# Nanobody replacements against a histidine kinase/HSP90-like ATPase domain

A tyrosine on a short loop, next to an aspartate, was the most distinctive residue of this site. It belonged to a histidine kinase/HSP90-like ATPase domain-containing protein from the Telluria group, and the site continued from it across a strand to an acidic helix. The binder was a nanobody of 114 residues. Every structure and outcome here was computed rather than measured, with binding predicted from how a model scored the interface.

Target sequence: MKDRETDLIIQLASNLVNAIRKLEPQFESAFYRFFVEDYQLESCSSYTVPGDVFIVSALDQDEFFVSMNDICLELMQEMEKSPGLLLITVHKNFDYKIEFEYENMNKWNISLLDGGIGIPTE

Starting nanobody: DVQLQESGGGLVQAGGSLRLSCAASGSISRFYITGWWRQAPGKEREFVARITRRGLTRLADSVKGRFTISIDSAENTLALQMNRLKPEDTAVYYCFAYYGVRYWGQGTQVTVSS

Here is the predicted structure of the unmutated complex.
Amino acid sequence: MKDRETDLIIQLASNLVNAIRKLEPQFESAFYRFFVEDYQLESCSSYTVPGDVFIVSALDQDEFFVSMNDICLELMQEMEKSPGLLLITVHKNFDYKIEFEYENMNKWNISLLDGGIGIPTE
Amino acid sequence: DVQLQESGGGLVQAGGSLRLSCAASGSISRFYITGWWRQAPGKEREFVARITRRGLTRLADSVKGRFTISIDSAENTLALQMNRLKPEDTAVYYCFAYYGVRYWGQGTQVTVSS
């Protein structure tokens, strides 16, 4: 069970780096936020370059979001957590971090709306 | 627009079985999550079961061990096999599917008599 979780986390980080590098080879950091409850999910992704941030378009990057969401769904099932929120962060140097939240489902919002800065917020 | 249509509801005695089916107007395999909710008279809708694109299932505690959810890709249907039915399972059962938004069927009545 823990081996499968680790494998899924590595797949998430690899997919995120590879997808964002194709969009922007000079990215500094990239983020994937995933929320799931029993019957629906929400996801959002962004990346930074020096001096700017971009929201990844779900319309243009449909296969990326489908792949990431399928892996996230399996990971949250293996961890037996629902509802749940995860955030994966990757950097150009291949460092990555994954974080989980089970109480505050508003954490790590990725948005440019309503004063949002496009990167995860507490 | 996605159309979902339930079938297989009816009247059954306690201890009996029913199999619900849900047909989708598009490919059912496109949805991240498909599943079943139910609503008893005077109550809010409650989760029953769901299945993911990878075949991972989750069932409500009240139906674990009695109900099984599955997808038949060849028939493009979602199914709920309901065994050892109890009067407490009496409800309208709704198929749902999720891809960006939730789509709901019109419901099928299941009535379990004691």

Numbering ran sequentially along each chain, without an antibody scheme. At the start, the nanobody's Ile33, Trp37 and Phe96 gathered around that tyrosine, target Tyr39. CDR2 lay along the helix bearing target Asp70, Glu74 and Gln77, while CDR1 and CDR3 both reached target Leu41 on the strand. Each step was made on, and compared with, the working design, meaning the best one so far.

## Step 1: p.Tyr32His

With p.Tyr32His in CDR1, predicted binding was weaker. The tyrosine had rested against target Leu41, Val66, Asn69 and Leu73 and hydrogen-bonded to Asn69. The histidine variant could not be placed with confidence, so its contacts were unknown. A smaller, more polar ring probably covered this largely hydrophobic patch less well.

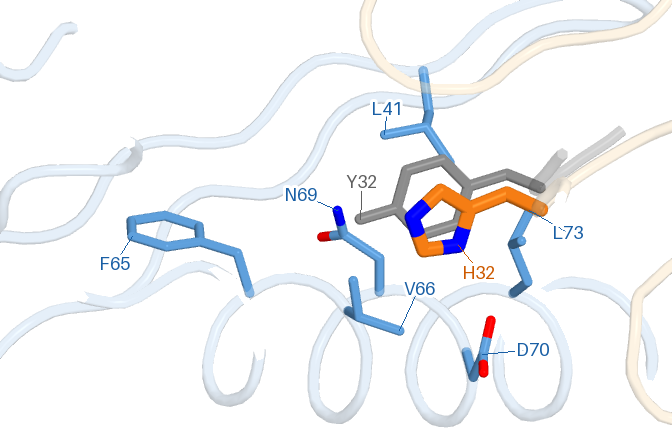
Binder p.Tyr32His near target Leu41, Val66, Asn69 and Leu73, with the old side chain gray, the new one orange and target residues blue. Here and below, any dashes link polar atoms that lie close in one sampled model; a bond that most other predictions lack is treated as absent in the text.

## Step 2: p.Leu56Thr

The CDR2 replacement p.Leu56Thr ranked much lower. Leucine had lain against target Glu74 and Gln77, and with threonine no reliable pose emerged. Both target residues have nonpolar stems behind their polar tips, which a short threonine may have been unable to reach.

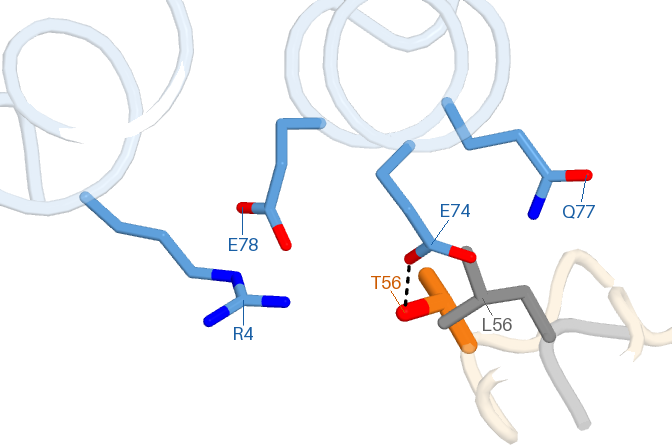
Binder p.Leu56Thr beside target Glu74 and Gln77.

## Step 3: p.Arg53Met and p.Thr57Val

Together, p.Arg53Met and p.Thr57Val in CDR2 were predicted to diminish binding sharply. Arg53 had packed against target Asp70 and formed a salt bridge with it, while Thr57 had made a backbone hydrogen bond to target Gln77. The variant's placement was uncertain. Methionine cannot form a salt bridge, whereas valine retains the backbone groups, so the loss of arginine was the likelier cause, though this pair could not establish it.

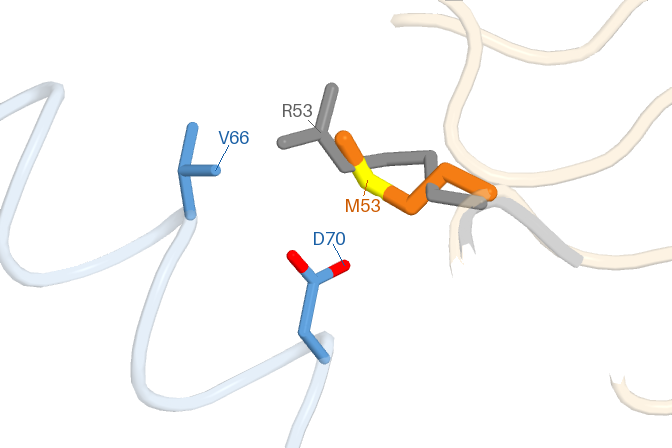
Binder p.Arg53Met near target Val66 and Asp70, with the variant laid onto the earlier design's pose.

## Step 4: p.Leu56His and p.Tyr99Asn

The variant carrying p.Leu56His in CDR2 and p.Tyr99Asn in CDR3 was far inferior by the score. It gave no dependable pose in which to follow Leu56's packing on target Glu74 and Gln77, or Tyr99's hydrogen bond to target Asp62. Histidine, like threonine, put a polar group in place of leucine's hydrocarbon, but the shortening at position 99 could also have contributed.

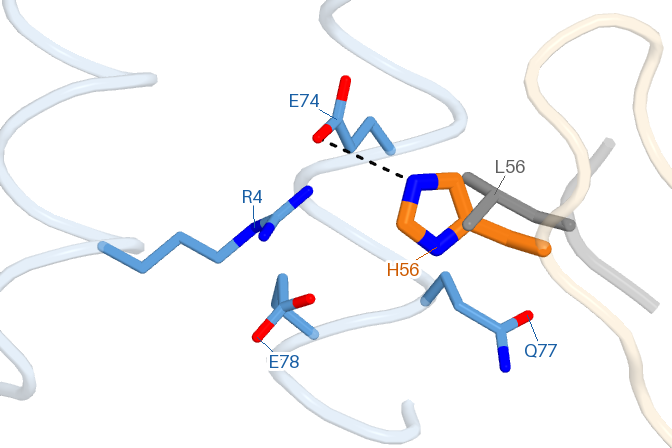
Binder p.Leu56His beside target Glu74 and Gln77.

## Step 5: p.Arg53His

On its own, p.Arg53His left predicted binding much weaker. The model no longer settled on a complex, and this time the loss could be assigned to position 53. Histidine is shorter than arginine and mostly uncharged at neutral pH, so it was presumably a poor partner for target Asp70.

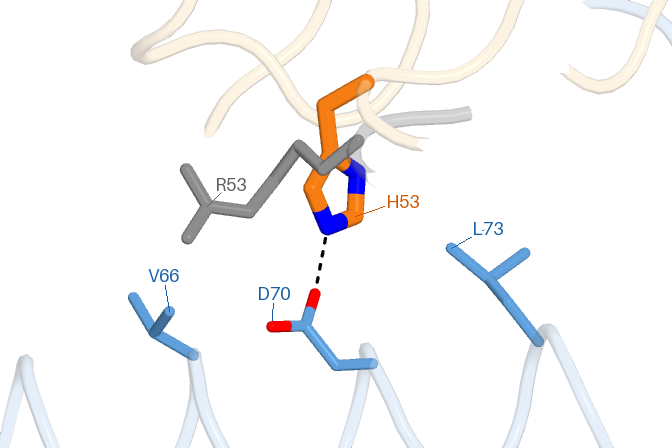
Binder p.Arg53His near target Val66, Asp70 and Leu73.

## Step 6: p.Tyr98Phe

In CDR3, p.Tyr98Phe ranked higher and entered the working design. Tyrosine had packed against target Gln40 and Leu41 and hydrogen-bonded to the Leu41 backbone. Phenylalanine kept the packing and gave up the bond. A hydroxyl must shed water to enter an interface, and this one's hydrogen bond may not have repaid that cost.

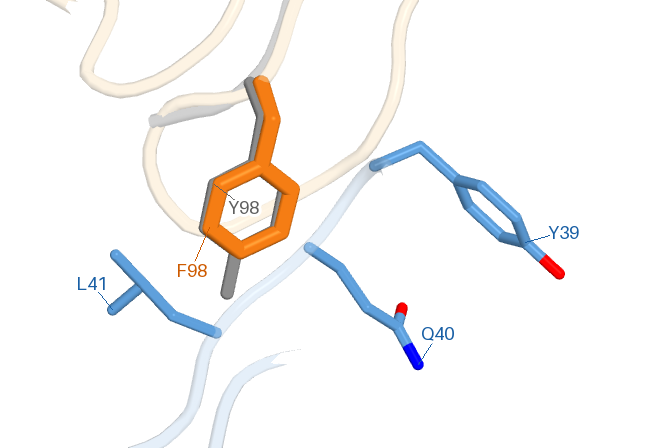
Binder p.Tyr98Phe beside target Tyr39, Gln40 and Leu41.

## Step 7: p.Phe98Ser and p.Tyr99Phe

Combining p.Phe98Ser with p.Tyr99Phe in CDR3 was predicted to diminish binding. Where Phe98 had packed on target Gln40 and Leu41, serine only grazed these and Tyr39. Phe99 lost the hydrogen bond to target Asp62 and found no lasting contact. The binder's Ile33 also gained target Leu73 while losing Tyr39. Removing the ring at 98 plausibly left the strand poorly covered, although the two effects were not separated.

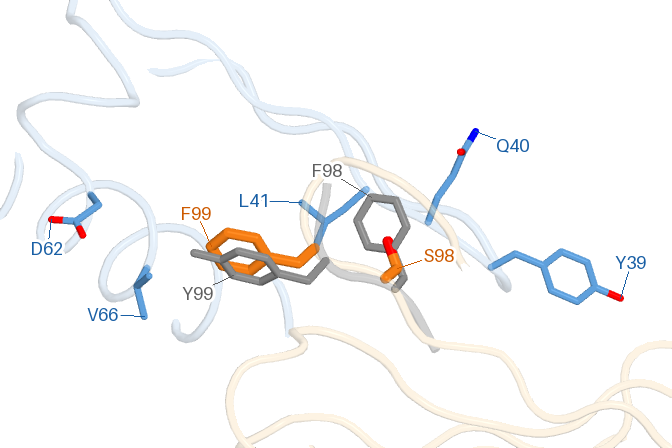
Binder p.Phe98Ser and p.Tyr99Phe with target Tyr39, Gln40, Leu41, Asp62 and Val66.

## Step 8: p.Arg53Lys and p.Tyr99His

The pair p.Arg53Lys and p.Tyr99His ranked far lower. The original residues had bonded to target Asp70 and Asp62, respectively, and the variant had no trustworthy pose. Lysine preserved the positive charge, so arginine's reach and broad guanidinium group may also have mattered. That would fit all three replacements at 53, but His99 remained a possible cause here.

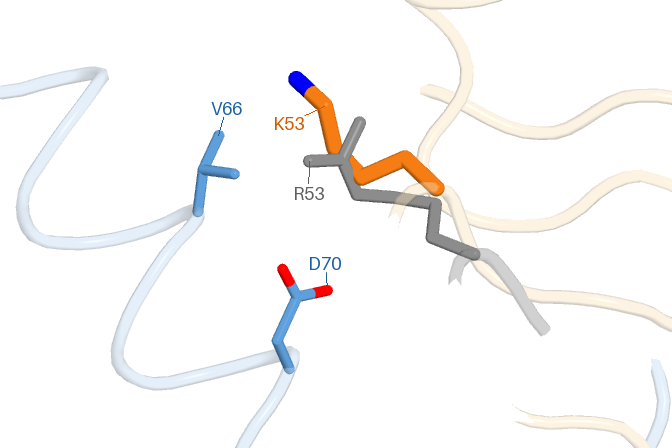
Binder p.Arg53Lys near target Val66 and Asp70.

## Step 9: p.Val101Thr

Predicted binding was essentially unchanged by p.Val101Thr in CDR3, and the replacement was not carried forward. Neither residue touched the target consistently, and their similar shapes probably left the loop much as it was.

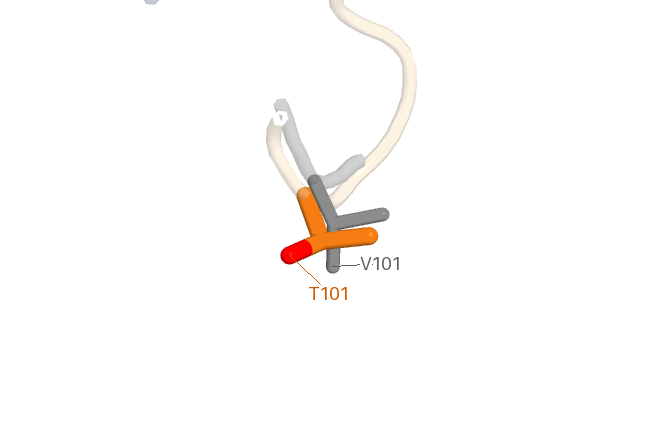
Binder p.Val101Thr, with no target residue close enough to be drawn.

## Step 10: p.Arg50Leu

By the score, p.Arg50Leu in CDR2 was markedly inferior. Arginine had hydrogen-bonded to target Gln77, which leucine's side chain cannot do, and the variant's position on the target was unresolved. Losing a positive charge near an acidic surface may have compounded the loss of that bond.

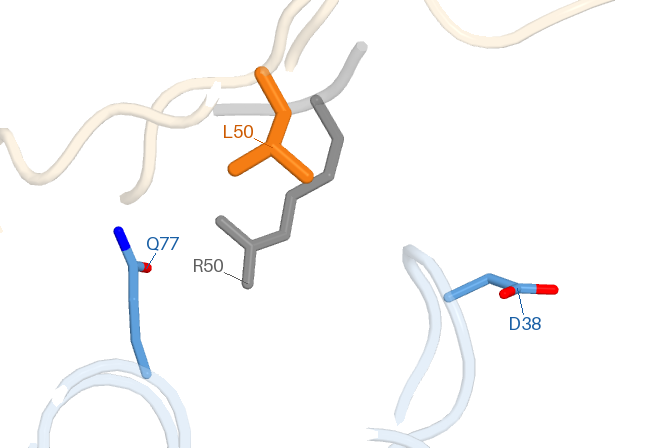
Binder p.Arg50Leu with target Asp38 and Gln77.

## Step 11: p.Arg102Leu

The CDR3 replacement p.Arg102Leu was predicted to boost binding and was kept alongside Phe98. In the working design Arg102 had packed on target Tyr39, and leucine did the same. Elsewhere, the binder's Phe47 gained contact with Tyr39, and its Ile33 with target Leu73. A compact, uncharged side chain may have suited the hydrophobic cluster around the tyrosine and let the nanobody sit more snugly.

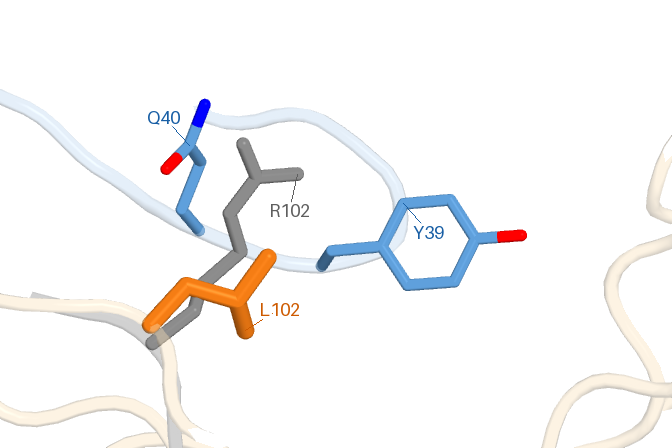
Binder p.Arg102Leu beside target Tyr39 and Gln40.

## Step 12: p.Tyr99Phe

Tested alone, p.Tyr99Phe ranked about level with the working design, so tyrosine stayed. The hydrogen bond to target Asp62 gave way to packing on target Val66, apparently an even exchange. This pointed to Ser98 as the main liability in step 7, although the background had since changed.

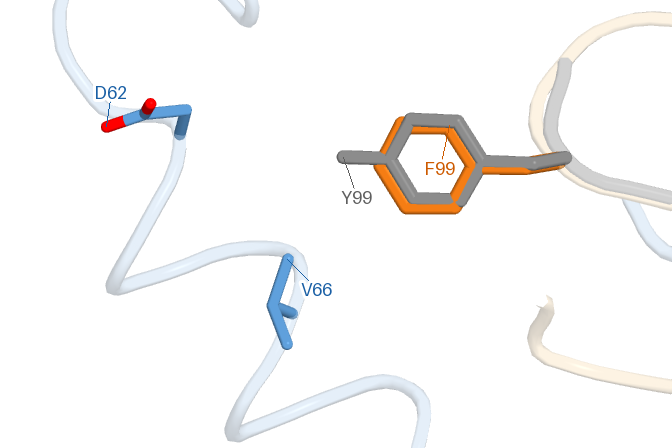
Binder p.Tyr99Phe near target Asp62 and Val66.

## Step 13: p.Phe98Tyr

With the reversion p.Phe98Tyr, predicted binding was weaker. The ring still lay on target Gln40 and Leu41, the hydrogen bond to the Leu41 backbone returned, and the binder's framework Arg45 gained contact with target Tyr39. The added contacts did not explain the decline, but it agreed with step 6 in suggesting that the hydroxyl carried a cost.

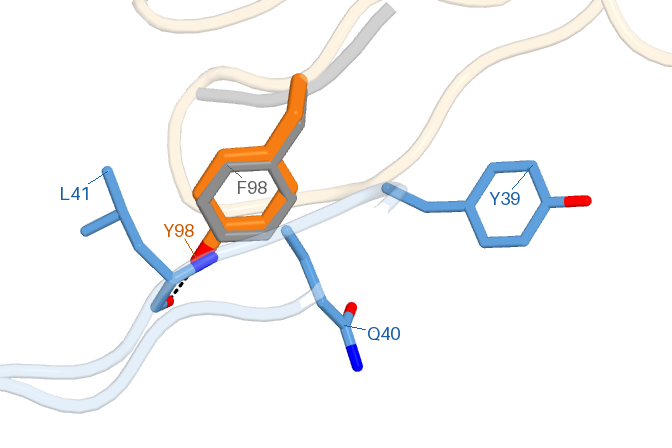
Binder p.Phe98Tyr beside target Tyr39, Gln40 and Leu41.

## Step 14: p.Ile33Tyr

In CDR1, p.Ile33Tyr ranked considerably lower. Isoleucine had fitted among target Tyr39, Gln40 and Leu73, where loop, strand and helix came together. No convincing complex was obtained with tyrosine, whose long, rigid ring was probably too bulky for that space.

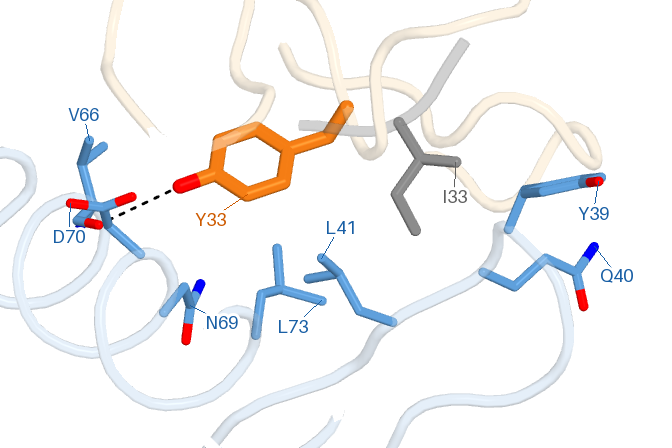
Binder p.Ile33Tyr among target residues including Tyr39, Gln40, Leu41 and Leu73.

## Step 15: p.Tyr32Lys

Introducing p.Tyr32Lys in CDR1 was predicted to diminish binding greatly. Tyrosine had covered target Leu41, Val66, Asn69 and Leu73, with a hydrogen bond to Asn69, and the lysine variant could not be positioned reliably. As with histidine, the likely problem was a more polar side chain with less surface to offer that patch, despite the acidic residues nearby.

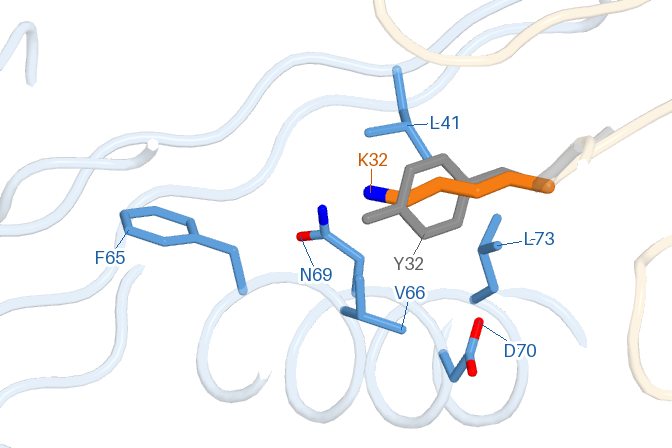
Binder p.Tyr32Lys near target Leu41, Val66, Asn69 and Leu73, with the variant laid onto the earlier design's pose.

## Step 16: p.Gly55Arg and p.Val101Thr

The combination of p.Gly55Arg in CDR2 and p.Val101Thr in CDR3 was superior by the score, and both joined the working design. Neither position held a stable target contact before or after, so the contacts offered no explanation. Arg55 might have added long-range attraction to the acidic helix or altered the loop's shape. Thr101 alone had been neutral in an earlier background, but Arg55 was never tested separately, so the gain belonged to the pair.

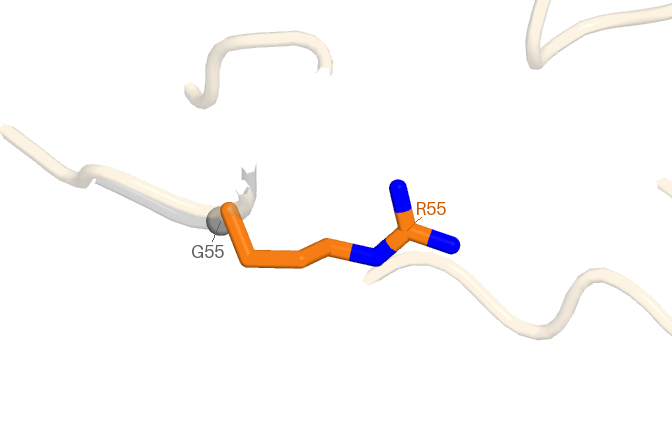
Binder p.Gly55Arg, with no target residue close enough to be drawn.

## Step 17: p.Phe98Tyr

Made on this updated background, p.Phe98Tyr ranked lower. Tyrosine kept the packing on target Gln40 and Leu41 and restored the hydrogen bond to the Leu41 backbone, while the binder's Tyr99 gained contact with target Val66. Extra contacts again failed to raise the ranking, and phenylalanine was retained.

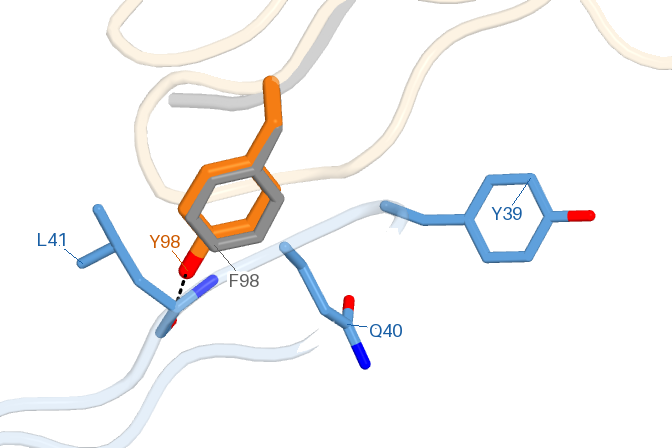
Binder p.Phe98Tyr with target Tyr39, Gln40 and Leu41.

## The resulting design

The best design overall came from step 16 and carried p.Gly55Arg, p.Tyr98Phe, p.Val101Thr and p.Arg102Leu. It ranked far higher than the starting nanobody, and its interface was predicted with confidence.

Final nanobody: DVQLQESGGGLVQAGGSLRLSCAASGSISRFYITGWWRQAPGKEREFVARITRRRLTRLADSVKGRFTISIDSAENTLALQMNRLKPEDTAVYYCFAFYGTLYWGQGTQVTVSS

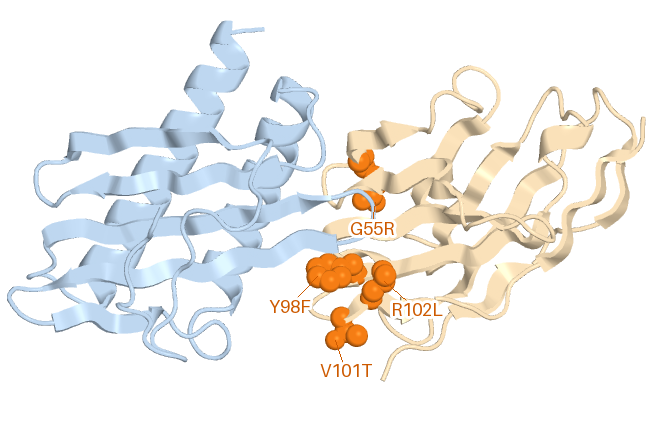
The whole final complex, with the target pale blue, the binder pale orange and the side chains that differ from the start as orange spheres.

## What the predictions favored

Around target Tyr39, the predictions favored a mostly hydrophobic enclosure. The binder's Ile33, Trp37, Arg45, Phe47, Phe96 and Leu102 surrounded it, although only 33 and 102 were varied, and both did best with a medium-sized aliphatic side chain. Over target Leu41, they favored large aromatic rings: tyrosine at binder position 32, reaching across to the helix and its Asn69, and phenylalanine at 98.

Along the helix, they favored keeping the binder's Arg53 against target Asp70, Arg50 against Gln77, and Leu56 over Glu74 and Gln77. Binder Arg54 and Arg58 made further salt bridges, to target Glu74 and Asp38, but went untested, and Arg54 also lay near the like charge of target Arg4. Binder position 99 accepted tyrosine or phenylalanine, and Arg55 with Thr101 helped without any steady contact.

The predictions argued against more polar replacements at binder positions 32 and 56, a bulky ring at 33, giving up arginine at 50 or 53, and returning arginine to 102. At 98 they disfavored tyrosine in every comparison, despite its extra hydrogen bond, and probably a small side chain as well.